The surface that the binder covers on this target, an acyl-CoA dehydrogenase/oxidase C-terminal domain-containing protein, is a long face built mostly of helices. Leucine, valine, isoleucine and aromatic side chains run along it, with charged residues among them.

Target sequence: MARKKTKKFFQLLQGKLADMYTTLNASRSYLYMVAKAADKGNVSNKDCAGVILYVAEKCTQVCLDAIQILGGNGYINDYPAGRLLRDAKLYEIGAGTSEVRRLIIGRALNKEYSN

Starting binder, an 82-residue minibinder: DEEQDRRNNARIAELAREAEDALENSDDDGEVMAKYNPLGLFIAYVQLDNAAKSFRRALKVLAKNPDYAGLAGEFLDDDDDD

Co-folded model of the target and the binder:
Amino acid sequence: MARKKTKKFFQLLQGKLADMYTTLNASRSYLYMVAKAADKGNVSNKDCAGVILYVAEKCTQVCLDAIQILGGNGYINDYPAGRLLRDAKLYEIGAGTSEVRRLIIGRALNKEYSN
Amino acid sequence: DEEQDRRNNARIAELAREAEDALENSDDDGEVMAKYNPLGLFIAYVQLDNAAKSFRRALKVLAKNPDYAGLAGEFLDDDDDD
Repeated sequence: MARKKTKKFFQLLQGKLADMYTTLNASRSYLYMVAKAADKGNVSNKDCAGVILYVAEKCTQVCLDAIQILGGNGYINDYPAGRLLRDAKLYEIGAGTSEVRRLIIGRALNKEYSN
Repeated sequence: DEEQDRRNNARIAELAREAEDALENSDDDGEVMAKYNPLGLFIAYVQLDNAAKSFRRALKVLAKNPDYAGLAGEFLDDDDDD
């Protein structure tokens, strides 16, 4: 294996970590903003569905990327596979609710623009 | 413990399916959403928390390798232990 493969791998890992970091910050901000609006009684069903959809899809991808990093690097062992599998059950629930959340958002938008 | 976690996840999945069925059978998404939005937001919180923990753990493992310790350190907070 050539040293150029090691440099290219480092750059791909760097990009993946940056994407995960950015996604977590965006998810946290979005969920916090919706939660604050809900506390004030000023949250729409569309906004709740949006953040639930966003977190379900984006944070699931972050967890999958973390698993890939741990499993693919050859320097990572001993992370409890059982914990990752328990987290995967929540991903399965999230995937199921994504279709429902898209339907809710679409219906709300259609209702706003129907006359 | 692991068995309690499995029961909790199974119950959450059952409630999520119940919500989907209610949306299919109701003309009033607002009433259904008022009932199930707290569950959905709770699930989102747990998913976010798990993702953040997974990211931090991956960073801590990477930090043990000198080739990646500088990179991993760019994303770790000084106050994040374990």

Every structure and outcome described here is a computational prediction, and none is a measurement of binding.

Binder helix 1 lies near the target's R86, V100 and I104. Helix 2 crosses the face from target N45 to L70, and helix 3 covers the stretch from target F9 to Y21. Each trial makes substitutions in the best binder so far, called the reference, and is compared with it.

Trial 1 makes L23E and F75I, and the pair is predicted to be harmless. In helix 1, the leucine rests on target I104, whereas the glutamate lies against target V100 and forms a salt bridge with R101. In helix 3, the isoleucine gives up the ring's contacts with target L17, A18 and Y21 and meets F10. Gains may offset losses, and the starting design remains the reference.

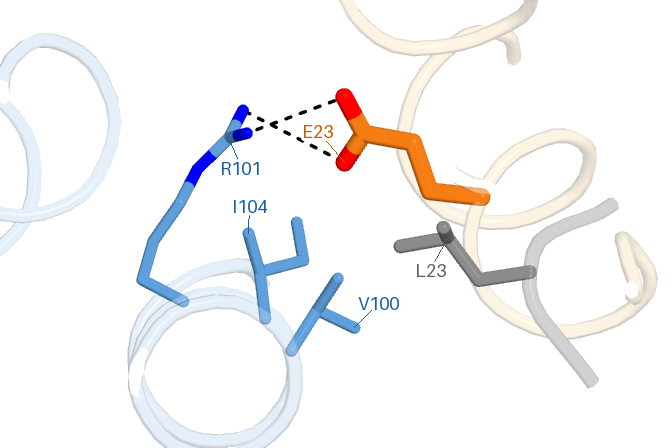
L23E beside target V100, R101 and I104, with the old side chain gray, the new one orange and target residues blue. Each close-up shows one of several predicted models, with close polar atoms joined by dashes; the text goes by what most predictions agree on, which may be fewer bonds.

Trial 2 combines M33Y and Y45K in helix 2, with a result predicted to be helpful. The new tyrosine covers target N45 and I104, as methionine did. The lysine, whose long stem is nonpolar, settles against target L31, which the old tyrosine only grazed. Elsewhere, binder E20 gains hydrogen bonds to target T97, while binder D29 loses its salt bridge to target R107. Either substitution could be responsible, and both enter the new reference.

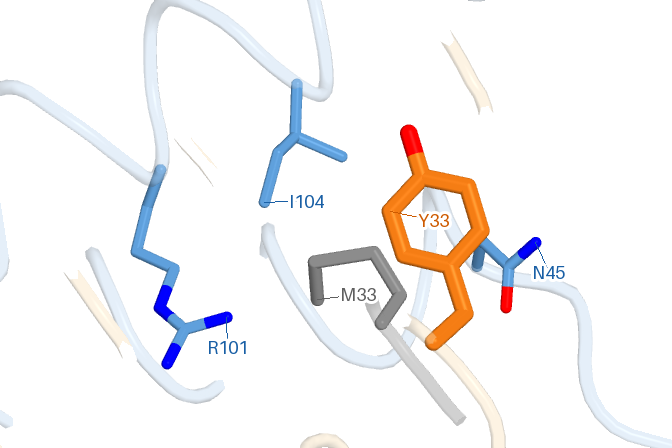
M33Y with target N45, R101 and I104.

In trial 3, A13V and R57M are predicted to be harmless. Valine in helix 1 touches target I93, just as alanine does. In helix 2, methionine removes a positive charge close to target R83 and R86 and lies against Y79 and P80. Relieving that repulsion might be expected to help, but the pair brings no net gain and is not kept.

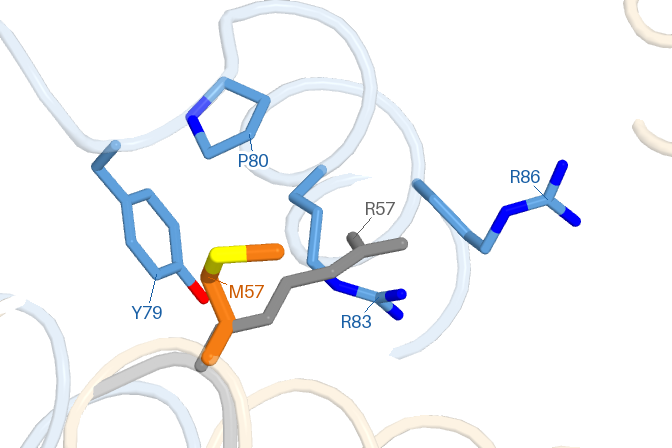
R57M with target Y79, P80, R83 and R86.

Trial 4 tries Y33F and F55Y, a combination predicted to be harmful. Phenylalanine at binder position 33 retains target N45 and I104. Tyrosine at 55, in helix 2, stays among target L17, M20, Y21 and L24 and adds a hydrogen bond to the L17 backbone. A hydroxyl may be costly to bury in so nonpolar a patch, though the two substitutions cannot be separated. Both are dropped.

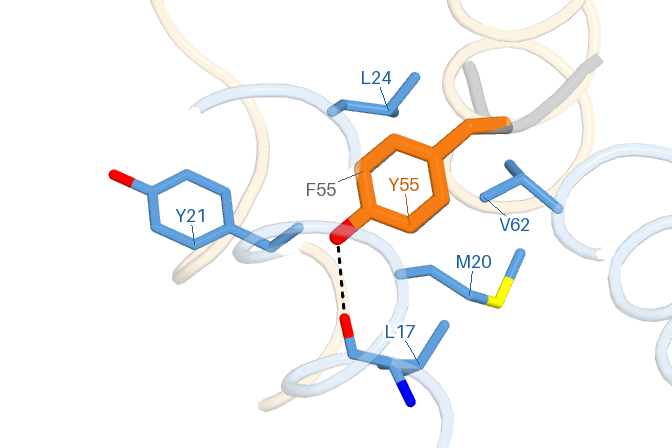
F55Y among target L17, M20, Y21, L24 and V62.

For trial 5, the substitutions are A51L and K64E, and the prediction is that they are very harmful. Binder A51 sits in helix 2 against target C59 and V62. Leucine also reaches target L24, but the binder shifts its pose and loses polar links to target R107 and K111. Since neither residue at binder position 64 holds a steady contact, crowding at 51 is the likelier cause. The reference stands.

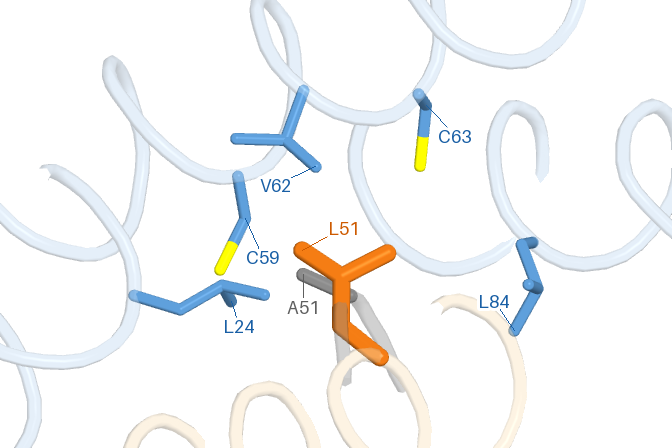
A51L with target L24, C59, V62, C63 and L84.

Trial 6 introduces E24R and Y33M, which are predicted to be harmless together. In helix 1, arginine replaces a backbone hydrogen bond involving target R107 with a salt bridge to E99 and contact with V100. Methionine at binder position 33 covers the same target residues as tyrosine. Despite the complementary charges, the design does no better and is set aside.

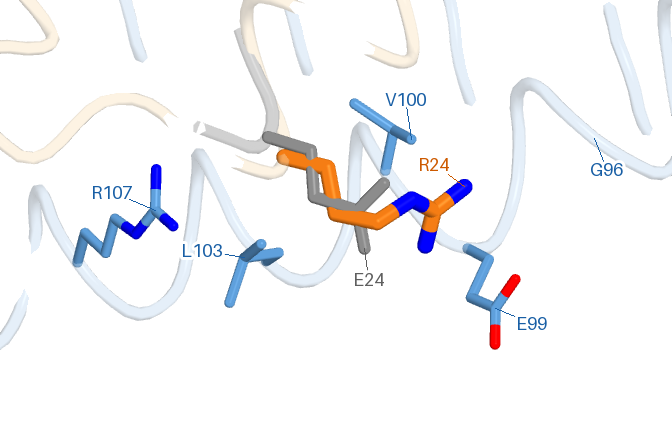
E24R with target G96, E99, V100, L103 and R107.

Trial 7 pairs L41N with R57M and is predicted to be harmful. Binder L41, in helix 2, leans on target I52, while the polar asparagine only skims C48, V51 and I52. Methionine at binder position 57 lies along target Y79, P80 and R83. Because R57M was tolerated in trial 3, the lost hydrophobic contact at 41 is the stronger suspect. Neither is retained.

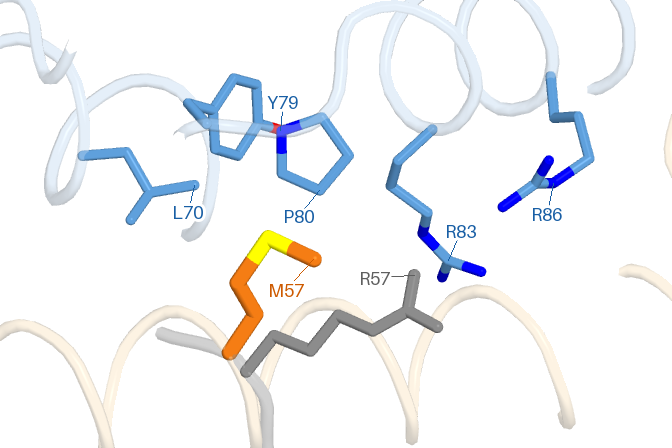
R57M with target L70, Y79, P80, R83 and R86.

A16V and F55V make up trial 8, which is predicted to be strongly harmful. Valine at binder position 16 gains contact with target T97, but the nearby binder E20 loses its hydrogen bonds to that residue. Valine at 55 reaches only target L24, leaving L17, M20 and Y21. An underfilled hydrophobic patch is a plausible cause, and crowding in helix 1 may contribute. The reference is unchanged.

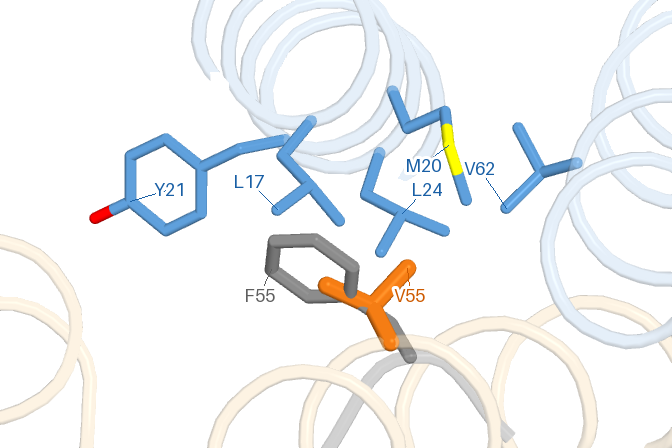
F55V with target L17, M20, Y21, L24 and V62.

Trial 9 brings Y33T and L41A, and the predicted effect is severely harmful. Threonine keeps target I104 but no longer covers N45, and alanine hardly reaches I52. Both substitutions remove bulk from the early part of helix 2, probably loosening its fit. The pair is discarded, though it adds to the evidence that binder position 41 needs a substantial nonpolar side chain.

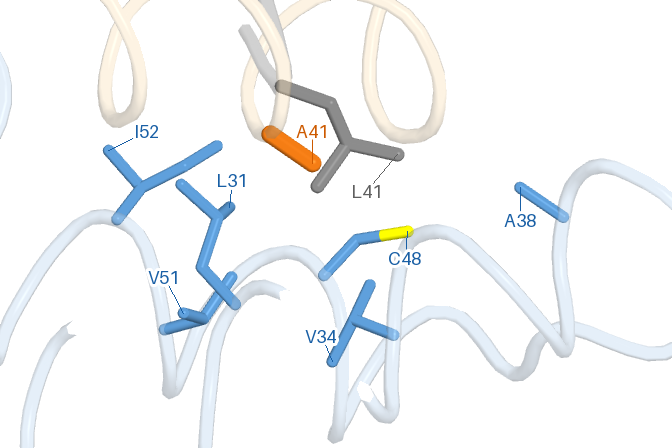
L41A with target L31, V34, A38, C48, V51 and I52.

In trial 10, the binder receives R6M and L71M, predicted to be harmless. Position 6, in helix 1, only brushes target L85 with either side chain. In helix 3, methionine gives up the leucine's contacts with target F10, L13, Q14 and L17 and just grazes T6 and F9. The contacts do not explain why this loss costs so little. Neither substitution is adopted.

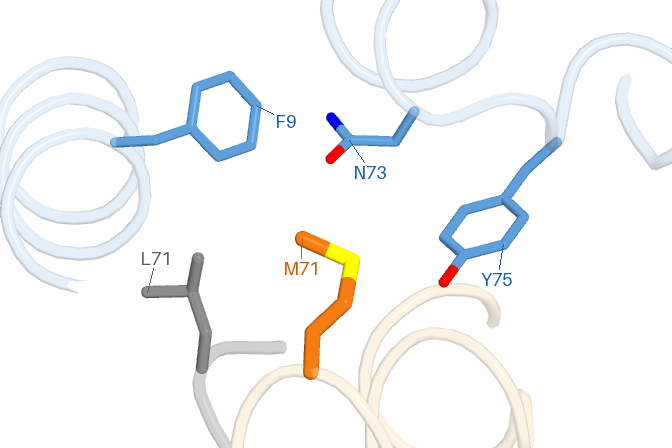
L71M with target F9, N73 and Y75, the old binder overlaid on the new pose.

Trial 11 tests R57M with L59S, and this is predicted to be harmless. Methionine lies against target L70 and Y79, without the arginine's charge repulsion. Serine, also in helix 2, largely lets go of target L17. Binder L62, Y68 and L71 pick up contacts near the start of the target chain, which may compensate. The reference stays as it is.

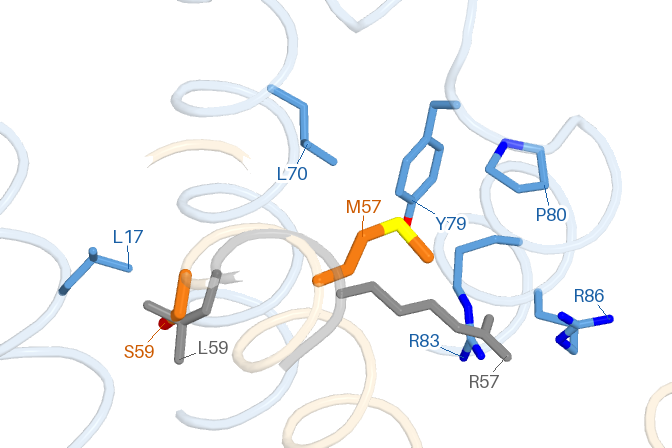
R57M and L59S with target L17, L70, Y79, P80, R83 and R86.

D5E and K64N, in trial 12, are predicted to be harmless. Glutamate in helix 1 is longer than aspartate but preserves the salt bridge with target R86. Binder position 64 has no lasting contact before or after. With the acidic partner for the arginine still in place, little changes, and the pair is not carried forward.

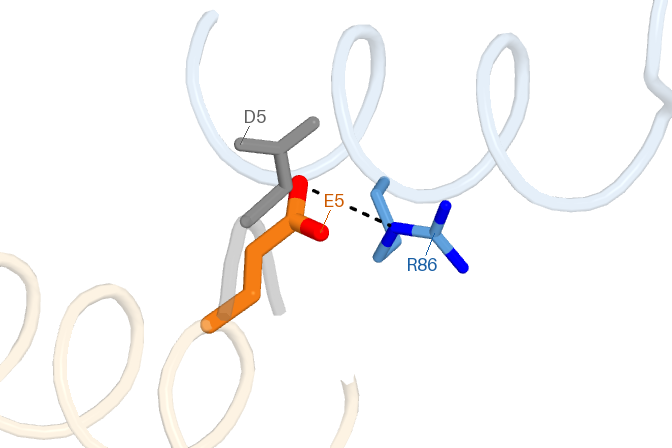
D5E beside target R86.

Trial 13 makes D5S and L62R, for which the prediction is harmful. Serine loses the salt bridge to target R86 and finds no other partner. Late in helix 2, arginine keeps target L17 but loses L13 and I69, putting a charge where leucine met nonpolar neighbors. Either change could account for the decline, and both are left behind.

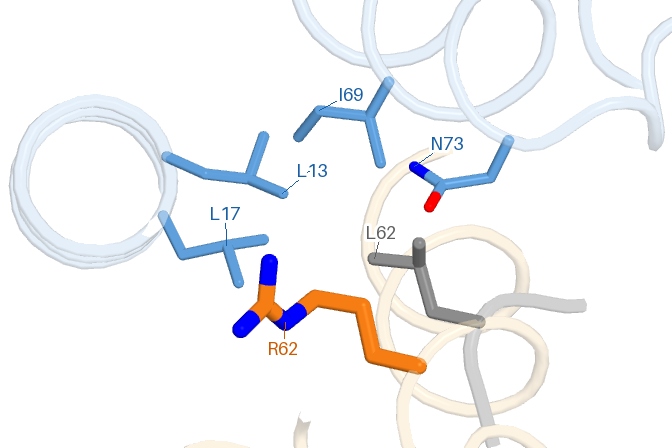
L62R with target L13, L17, I69 and N73.

Trial 14 changes helix 1 with N9D and E24R and is predicted to be helpful. Binder N9 rests against target K89, while the aspartate forms a salt bridge with R86. The arginine again pairs with target E99 and touches V100. Each substitution thus supplies an opposite charge to a target residue. E24R brought no net gain in trial 6, which hints at a role for N9D, but its different partner there leaves the credit uncertain. This design becomes the reference.

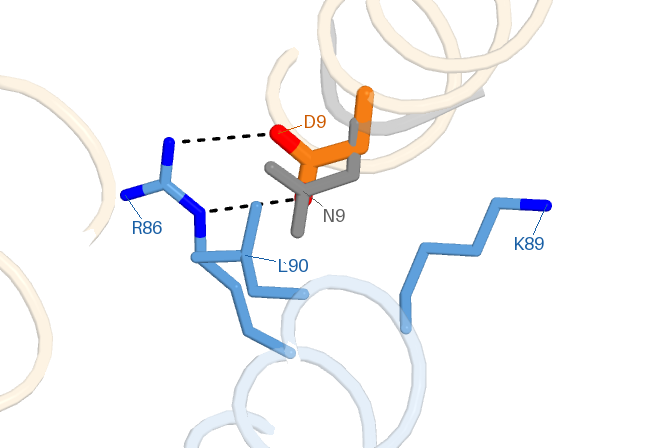
N9D with target R86, K89 and L90.

In trial 15, Y33M and N65D are predicted to be harmless. Methionine once more covers target N45 and I104. In the loop after helix 2, aspartate keeps the asparagine's hydrogen bond to target Y75 and adds a salt bridge to target K5. Such a bridge may be worth little where water competes for the charges. The reference does not change.

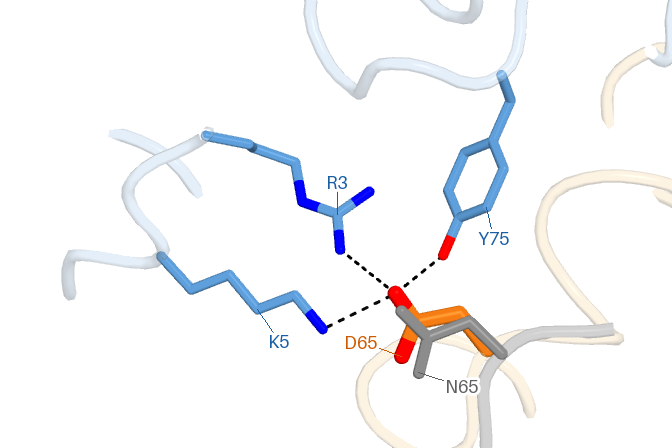
N65D with target R3, K5 and Y75.

Trial 16 swaps aromatic residues through Y36W and F75Y, and the outcome is predicted to be harmless. Binder position 36, in helix 2, makes no consistent target contact with either ring. Tyrosine at binder position 75 retains target L17 and Y21 but loses A18. Most of the ring's role appears preserved, and neither substitution is kept.

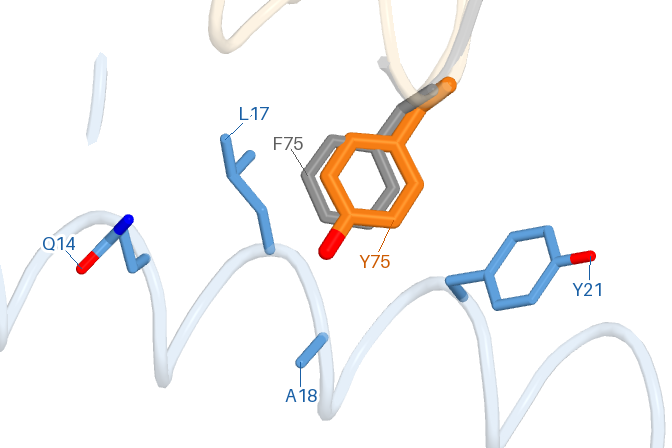
F75Y with target Q14, L17, A18 and Y21.

Trial 17 places A52L and R57L in helix 2, a pair predicted to be harmless. Leucine at 52 makes fuller contact with target L24 than alanine does. Leucine at 57 keeps target Y79 but gives up P80 and R83. Binder position 52 seems to have room for bulk that its neighbor 51 lacks, but without a net gain the reference stands.

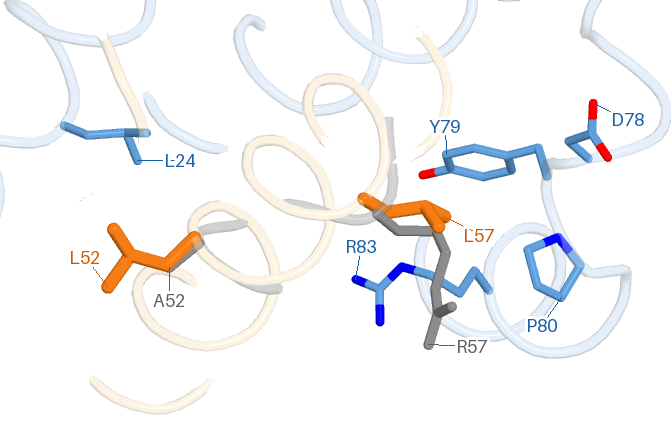
R57L and A52L with target L24, D78, Y79, P80 and R83.

Y33N and S54F, in trial 18, are predicted to be harmful. Asparagine keeps target N45 but loses I104. Binder S54, in helix 2, hydrogen-bonds to target Y79, R83 and D87. Phenylalanine cannot make those bonds and instead presses against target C63, A66, I67, Y79, L84 and D87. The broader contact may not repay the lost polar network, though the change at 33 could also be costly. Both are rejected.

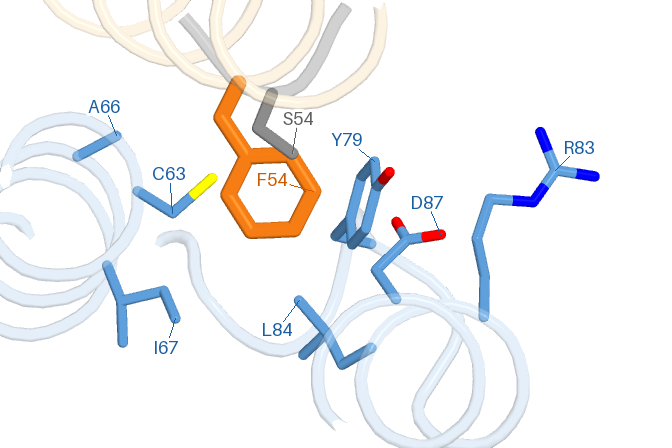
S54F with target C63, A66, I67, Y79, R83, L84 and D87.

The best design overall is the reference from trial 14, which carries N9D, E24R, M33Y and Y45K. It is predicted to improve on the start, and its modelled interface is confident.

Final binder: DEEQDRRNDARIAELAREAEDALRNSDDDGEVYAKYNPLGLFIAKVQLDNAAKSFRRALKVLAKNPDYAGLAGEFLDDDDDD

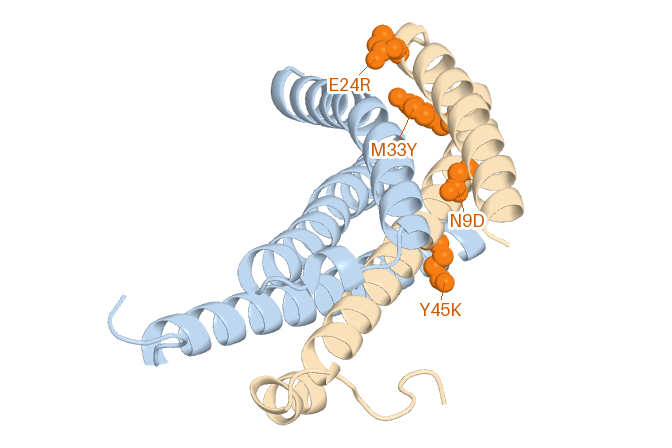
The final complex, with the target pale blue, the binder pale orange and the side chains that differ from the start as orange spheres.

For this target, the predictions favor a closely fitted, largely nonpolar helix 2. Binder L41 covers target I52, F55 fills the patch around target L17, M20, Y21 and L24, and L62 meets target L17 and I69. Position 33 does well with tyrosine or methionine spanning target N45 and I104, and K45 rests on target L31. Small residues appear to suit two binder positions: alanine at 51, against target C59 and V62, and serine at 54, bonding to target Y79, R83 and D87.

Along helix 1, the predictions favor acidic residues at 5 and 9 near target R86, arginine at 24 opposite target E99, and E20 bonding to target T97. Binder positions 57, 59, 71 and 75 look more forgiving, and their substitutions brought no predicted gain.

The changes to avoid, all inferred from paired substitutions, are shrinking binder positions 41 or 55, putting short polar residues at 33, adding polarity at 41, 55 or 62, and adding bulk at 51 or 54.